Substitutions in a minibinder against a HigB family toxin

Target, a type II toxin-antitoxin system HigB family toxin from Poribacteria bacterium: MHITGRNVLNKFAQKHPNDRSALNRWYNLMRQGIFTSFADLRKIFPYVNQIKVRKSRFNQPPKDEIWTVFNIGGNNVRLIASIQYAANEQRVTIDQILTHAEYDKGRWKE

Starting binder, 80 residues: QSYLEKLSDDYGVTKEEFKILMKMLEKIMGVKKISSKEAYKQLKKYFEKADSEVEKKGVISLSKARNLAFNQIQKEAEKQ

Computed backbone of the complex, before any changes:
Amino acid sequence: MHITGRNVLNKFAQKHPNDRSALNRWYNLMRQGIFTSFADLRKIFPYVNQIKVRKSRFNQPPKDEIWTVFNIGGNNVRLIASIQYAANEQRVTIDQILTHAEYDKGRWKE
Amino acid sequence: QSYLEKLSDDYGVTKEEFKILMKMLEKIMGVKKISSKEAYKQLKKYFEKADSEVEKKGVISLSKARNLAFNQIQKEAEKQ
């Protein structure tokens, strides 16, 4: 898949050097992979989950979206992304990367 | 690598978003037409500032940083 929003990954990896190896593994698997559905994604990432988020995009009304949450480095890191599975798109956009503690606080939903 | 590709890779900027932002930057700078290179330089400044402001709230969020930057650019363009 094509990976966008890489500034988020770079900033998190800079602050959390112990998580770089696990994040690089995720990056390489996603970049090299062709995933046509969430079920295909779970074959490689068995603990991946989907969540519903309500998003206001610039100059658009709020709408419900399905975002994907990856467990990285066991339970240490959560990566939250949107995924375009269509064959002509094959794109993952990184929105947020959080420690387990940050994810549990729930502020990322705001 | 094109300037749009750099913005897409880092901040997820679409072709349609880039066209809109270039028009807003033209208003801010008082020019008839902005080059892609100059637009990239200005947008990078807005995105970096927005990243810093969102990070002060304890979160690194692409969507929040994008929305903050786009809203600031729009607000500045409307003042012109």

The site on the target combined a helix bearing Asn7, Val8, Lys11 and Lys15, strands bearing His2, Asp95 and Gln96, and a loop bearing Ser56, Arg57 and Phe58. The binder met it mainly through helices 1, 3 and 4 and the loop between the last two. All structures and effects described here were computed predictions, unverified by experiment. Each trial changed the template, meaning the best binder so far, and was compared with it.

Trial 1. The L62Y and N67E variant was predicted to lose affinity. Binder Leu62, at the start of helix 4, lay against target Gly5 and Asp95 and shared a backbone hydrogen bond with the latter. Tyrosine kept these contacts and added target Thr4 and Thr93. Further along the helix, Glu67 hydrogen-bonded to the target backbone at Phe58 instead of Ser56. Binder Asp10 lost its backbone bond to target Asn7, so the broader local contact may have come at a cost elsewhere.

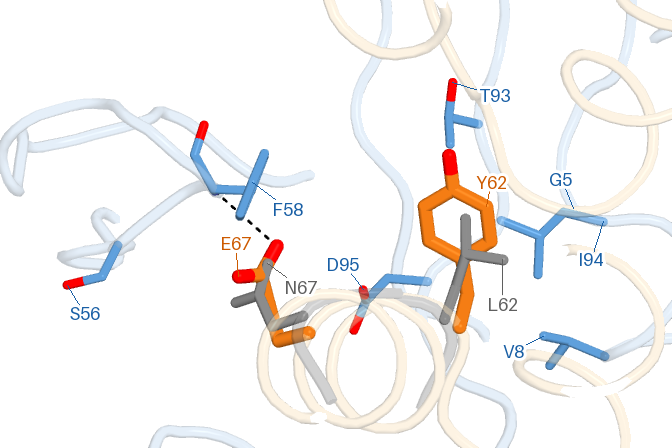
L62Y and N67E, with old side chains in gray, new ones in orange, and target residues including Gly5, Phe58 and Asp95 in blue. These views use one predicted model apiece and draw its polar contacts as dashes; the text goes by what most predictions agree on, which may be fewer bonds.

Trial 2. With M24L and L62F, affinity was expected to decrease. In binder helix 2, Met24 had rested against target Phe58, which the shorter leucine hardly reached. Phe62 made the same contacts as tyrosine had, while binder Asp9 lost its backbone bonds to target Gly5 and Arg6. Both rings at position 62 thus coincided with a looser helix 1, possibly because they were too bulky.

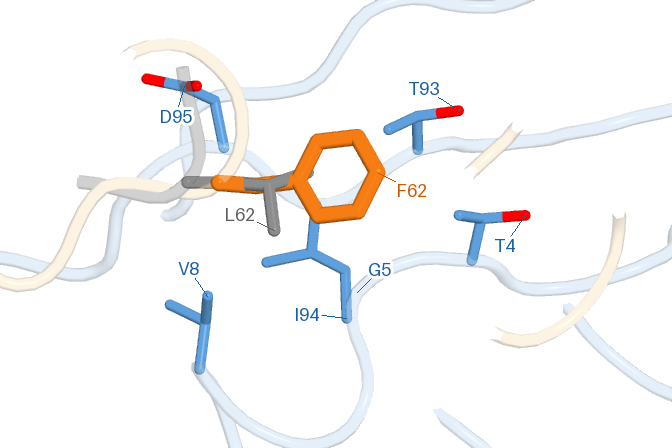
L62F among target Thr4, Gly5, Val8, Thr93, Ile94 and Asp95.

Trial 3. The prediction for D51R and S61H was strongly affinity-reducing. Asp51, in binder helix 3, had hydrogen-bonded to target Asn7. Arginine gave up that bond and put a positive charge beside target Lys11, which also lost its salt bridge to binder Glu55. In the binder loop, His61 bonded to target Gln96 and touched Trp108, but repulsion at Lys11 plausibly outweighed any benefit.

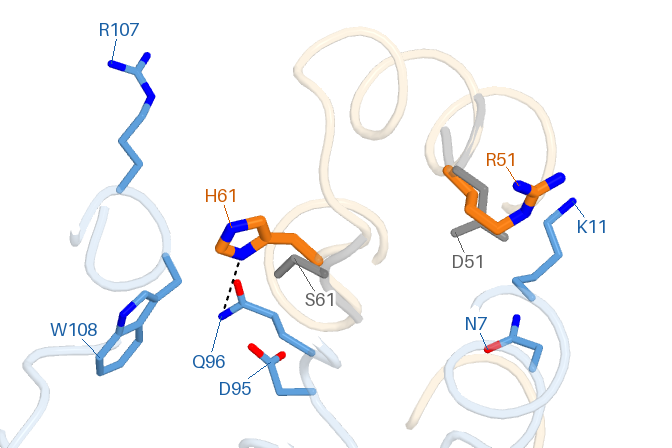
S61H and D51R with target Asn7, Lys11, Gln96 and Trp108.

Trial 4. The S63W and Q74L substitutions, both in helix 4, compromised predicted affinity. Binder Ser63 had hydrogen-bonded to target Lys55 and Asp95. Tryptophan retained only part of the bonding to Asp95 and leaned on target Arg57 and Phe58, while Leu74 lost the glutamine's contact with Phe58. The binder shifted on the target, perhaps to accommodate the large ring.

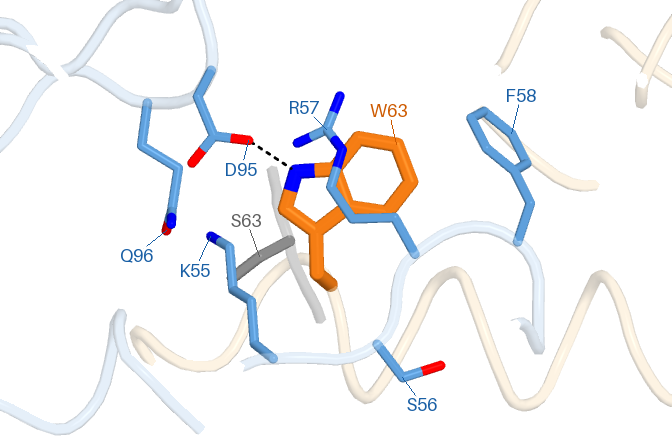
S63W near target Lys55, Arg57, Phe58 and Asp95, with the old binder overlaid on the new pose.

Trial 5. After V59A and N71T, modelled binding remained comparable. Val59, in the binder loop, had only grazed target Gln96, and alanine made no lasting contact. In helix 4, Asn71 and Thr71 were both marginal neighbours of target Phe58. Elsewhere, a salt bridge to target Arg6 was lost and another formed at Arg57. The starting design remained the template.

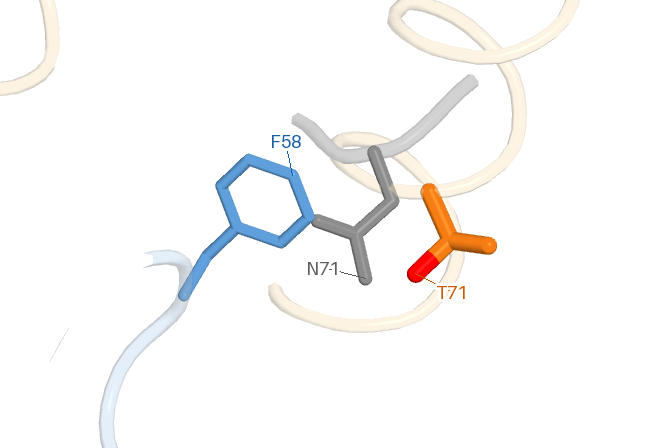
N71T beside target Phe58.

Trial 6. The S8M and F70L variant was predicted to gain affinity. Ser8, in binder helix 1, had brushed target Thr4, Gly5 and Arg91, whereas methionine found no stable partner on the target. Leu70, in helix 4, covered target Phe58 as phenylalanine had. Binder Asp9 traded contacts at target Gly5 and Arg6 for a salt bridge to Arg91, and binder Glu17 paired with target Arg57. The substituted residues' own contacts did not explain the gain. Both substitutions entered the template.

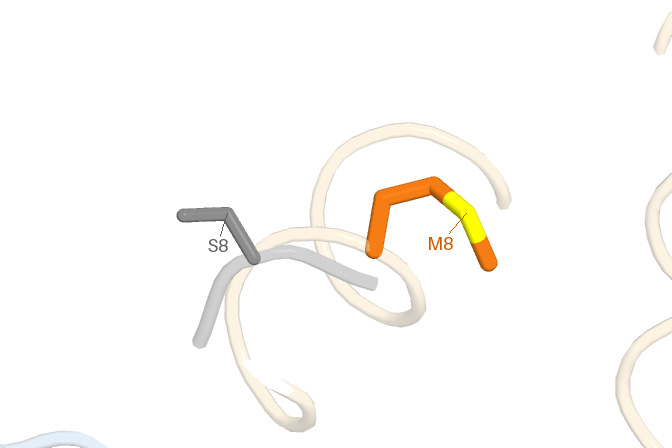
S8M, with the old binder overlaid on the new pose and no target residue near enough to draw.

Trial 7. With I60L and R66K, affinity was expected to increase. In the binder loop, Leu60 nestled against target Val8 and Lys11 just as isoleucine had, and Lys66 in helix 4 still held a positive charge near target Arg57. The new contacts arose next door: binder Val59 settled against target Leu98 and Glu102, and binder Asn67 added a bond to the backbone of target Phe58. A subtly better fit may have offset the loss of binder Gly12 and Glu17 contacts with Arg57. Both substitutions were carried forward.

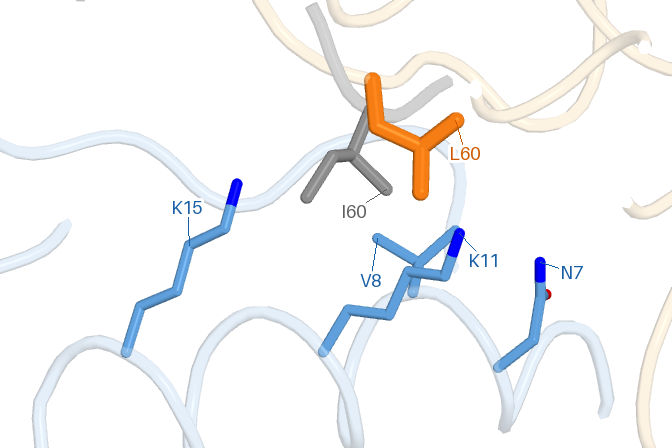
I60L with target Asn7, Val8, Lys11 and Lys15.

Trial 8. The prediction for L62P and L70V was strongly affinity-reducing. Binder Leu62 had sat among target Gly5, Val8, Ile94 and Asp95, and binder Leu70 against target Phe58, but the variant could not be placed reliably on the target. Proline lacks an amide hydrogen and restricts the backbone, so it may have broken the backbone bond to Asp95. The contribution of Val70 could not be separated.

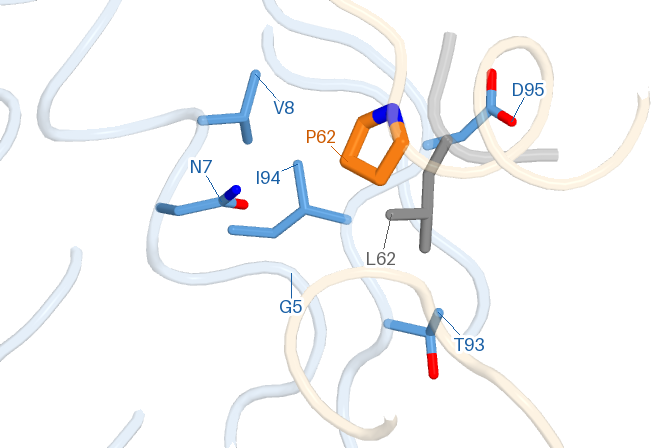
L62P with target Gly5, Val8, Ile94 and Asp95.

Trial 9. After L70F and N71S, modelled binding stayed about the same. The restored binder Phe70 met target Phe58 as leucine had, while Ser71 largely gave up the contact that Asn71 now made with that ring. Either hydrophobic residue seemed acceptable at position 70, which cautioned against crediting F70L alone for trial 6. The template was unchanged.

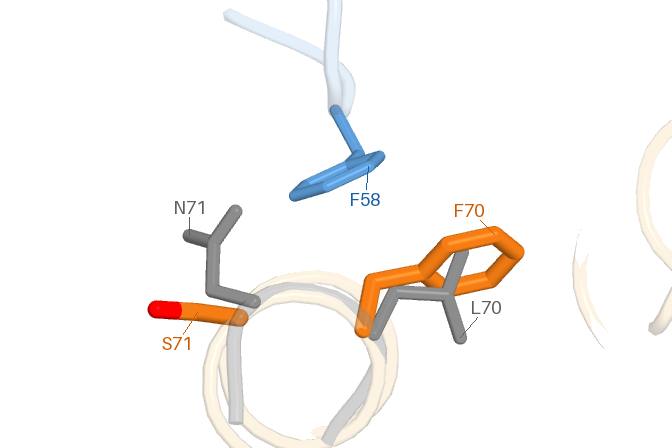
L70F and N71S beside target Phe58.

Trial 10. The D51S and Q74K variant was predicted to keep the template's affinity. Binder Ser51 lost the aspartate's hydrogen bond to target Asn7 and its salt bridge to Lys11, but binder Glu48 paired with that lysine instead and may have compensated. Lys74 lay along target Phe58 as glutamine had, presumably through its methylene groups. Neither substitution was kept.

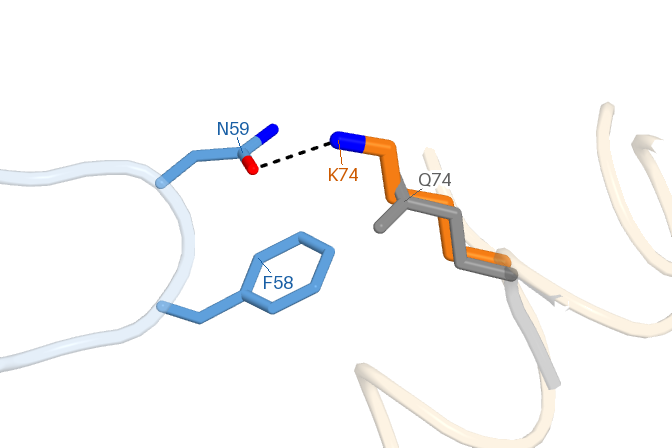
Q74K beside target Phe58 and Asn59.

Trial 11. With D9S and E55K, affinity was expected to fall sharply. Asp9, in binder helix 1, had bonded to target His2 and the backbone of Gly5 and Arg6, whereas serine merely skimmed target Thr4. Glu55, in helix 3, had formed a salt bridge with target Lys15, and the lysine replacing it made no lasting contact. Binder Asp51 also let go of target Asn7. Removing two acids that faced a basic surface was the likely cause.

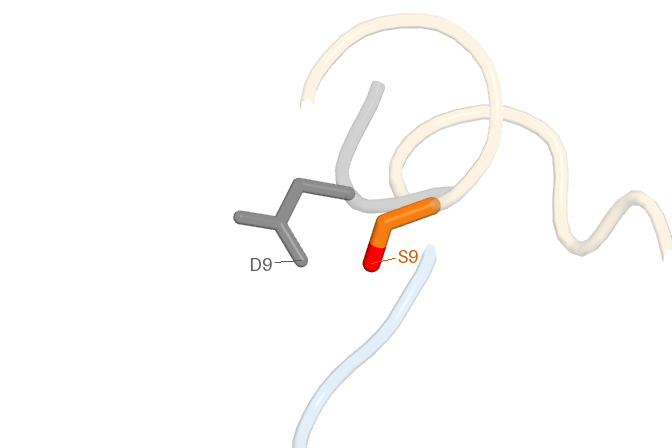
D9S, with the old binder overlaid on the new pose and no target residue within drawing range.

Trial 12. The V59R and N67W substitutions severely compromised predicted affinity. Binder Arg59 kept the valine's contact with target Leu98, lost Glu102, and reached Gln96, Arg107 and Trp108. Trp67 forfeited the asparagine's bonds to the target backbone at Ser56 and Phe58 and scarcely met that loop. Those lost bonds, or the added positive charge near Arg107, could have outweighed the new contacts.

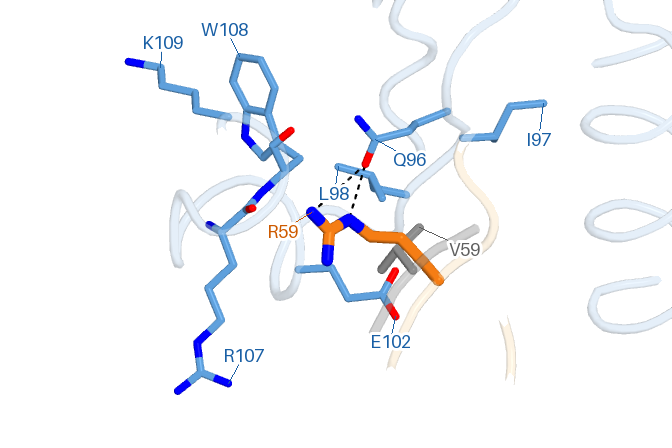
V59R among target Gln96, Leu98, Glu102, Arg107 and Trp108.

Trial 13. After D10N and N71W, modelled binding improved. Asp10, in binder helix 1, had held target Asn7 only backbone to backbone. Asn10 bonded to Asn7 and to the target backbone at Gly5 and Arg6, and binder Tyr11 gained a bond to Asn7 as well. An amide side chain can donate hydrogen bonds where a carboxylate cannot, which may explain the gain. Trp71 had less contact with target Phe58 than asparagine did, though its effect was not isolated. Both substitutions joined the template.

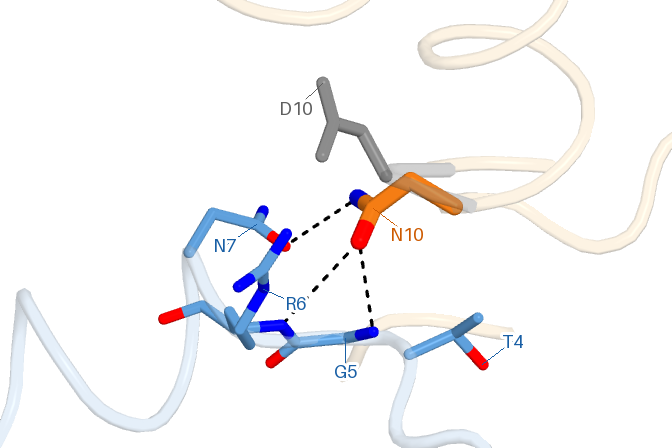
D10N with target Thr4, Gly5, Arg6 and Asn7, the old binder overlaid on the new pose.

Trial 14. The prediction for S61F and S63P was strongly affinity-reducing. Both binder serines had hydrogen-bonded to target Asp95. Phe61 made only a glancing contact with target Arg107, and Pro63 had no steady partner. The binder moved, and its Asn10 lost the bonds to the target backbone. With both hydroxyls and the backbone amide hydrogen of residue 63 gone, this segment probably could no longer hold the carboxylate.

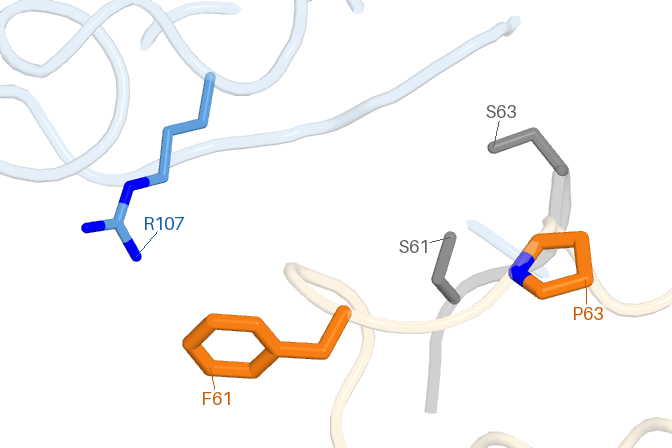
S63P and S61F with target Arg107, the old binder overlaid on the new pose.

Trial 15. The L60Y and N67E variant was predicted to lose affinity. Binder Tyr60 kept the leucine's contact with target Val8 but not with Lys11. Glu67 again moved its hydrogen bond from the backbone of target Ser56 to that of Phe58, and binder Asn10 released target Gly5 and Arg6. Either larger side chain might have unsettled the fit.

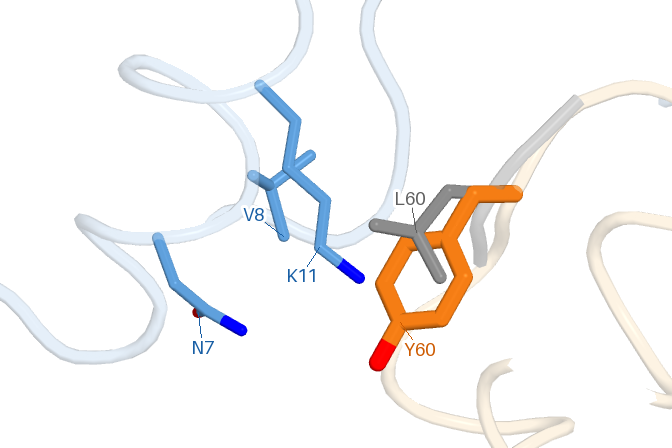
L60Y with target Asn7, Val8 and Lys11.

Trial 16. With N10M and Q74F, affinity was expected to decrease. Binder Met10 touched target Asn7 and made a backbone bond to Gly5, but its side chain could not reproduce the asparagine's hydrogen bonds. Phe74 stayed against target Phe58, like the glutamine before it. The loss of polar contacts at position 10 seemed the likelier cause, in keeping with trial 13.

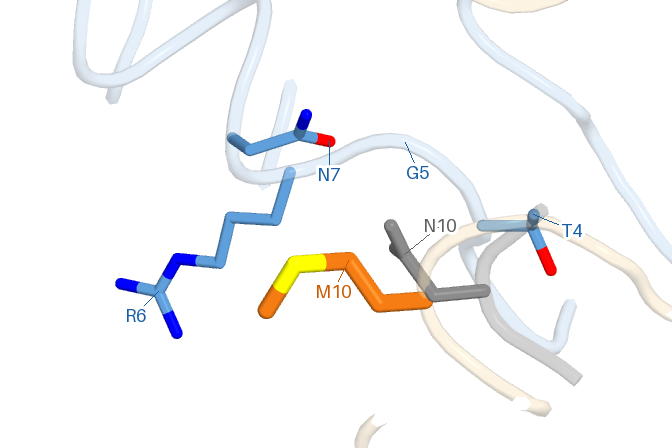
N10M with target Thr4, Gly5, Arg6 and Asn7.

Trial 17. The D51T and N67D substitutions compromised predicted affinity. Binder Thr51 rested on target Lys11 and lost the aspartate's bond to Asn7. Asp67 behaved like glutamate, bonding to the target backbone at Phe58 rather than Ser56, and binder Asp9 lost its hydrogen bonds to target His2 and Arg91. Since serine had been tolerated at position 51, suspicion fell more on the acid at 67.

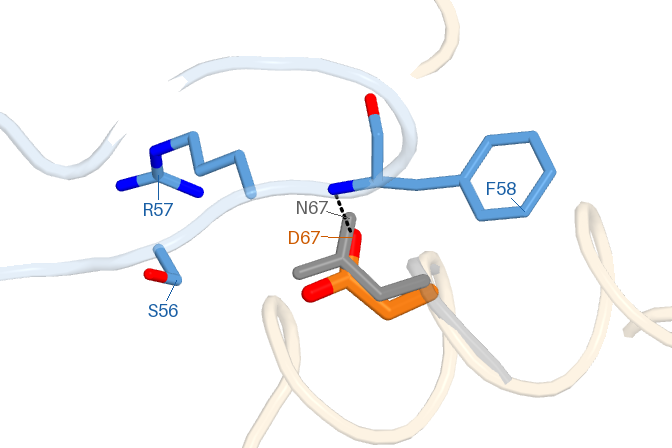
N67D with target Ser56, Arg57 and Phe58.

The best design was the template from trial 13, carrying S8M, D10N, I60L, R66K, F70L and N71W. It was predicted to bind far better than the starting design, and its interface was modelled with confidence.

Final binder: QSYLEKLMDNYGVTKEEFKILMKMLEKIMGVKKISSKEAYKQLKKYFEKADSEVEKKGVLSLSKAKNLALWQIQKEAEKQ

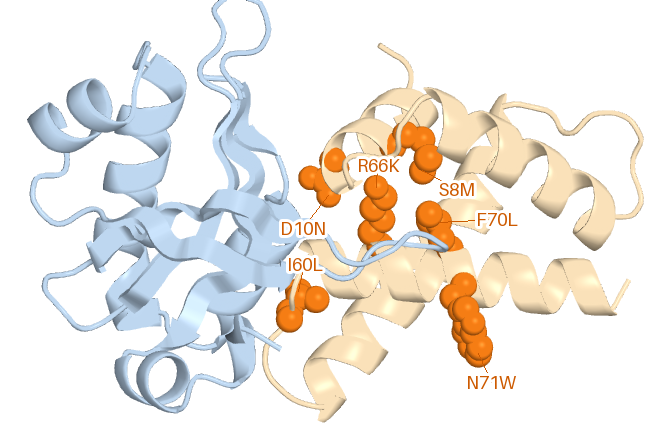
The final complex, with the target in pale blue, the binder in pale orange, and side chains that differ from the start as orange spheres.

Overall, the predictions favored a binder centred on target Asp95, with small hydrogen-bonding serines at positions 61 and 63 and a leucine at 62 supplying a backbone bond. Beside them, they favored aliphatic residues, with Val59 against target Leu98 and Leu60 against target Val8 and Lys11. The target's N-terminal region was best met by polar groups: Asp9 for target His2 and Arg91, Asn10 for target Gly5 through Asn7, and helix 3 acids, notably Glu55, for target Lys11 and Lys15. At the target loop, the preferred binder residues were a neutral Asn67 for the Ser56 backbone and leucine or phenylalanine at 70 for Phe58. Position 71 accepted varied side chains, and 74 accepted glutamine or lysine.

The predictions disfavored proline at 62 or 63, aromatic rings anywhere from 60 to 63, positive charge at 51, 55 or 59, an acid or tryptophan at 67, and loss of the hydrogen bonds at 9 and 10. Because every substitution was tried with a partner, these preferences remained inferences, firmest where several trials agreed.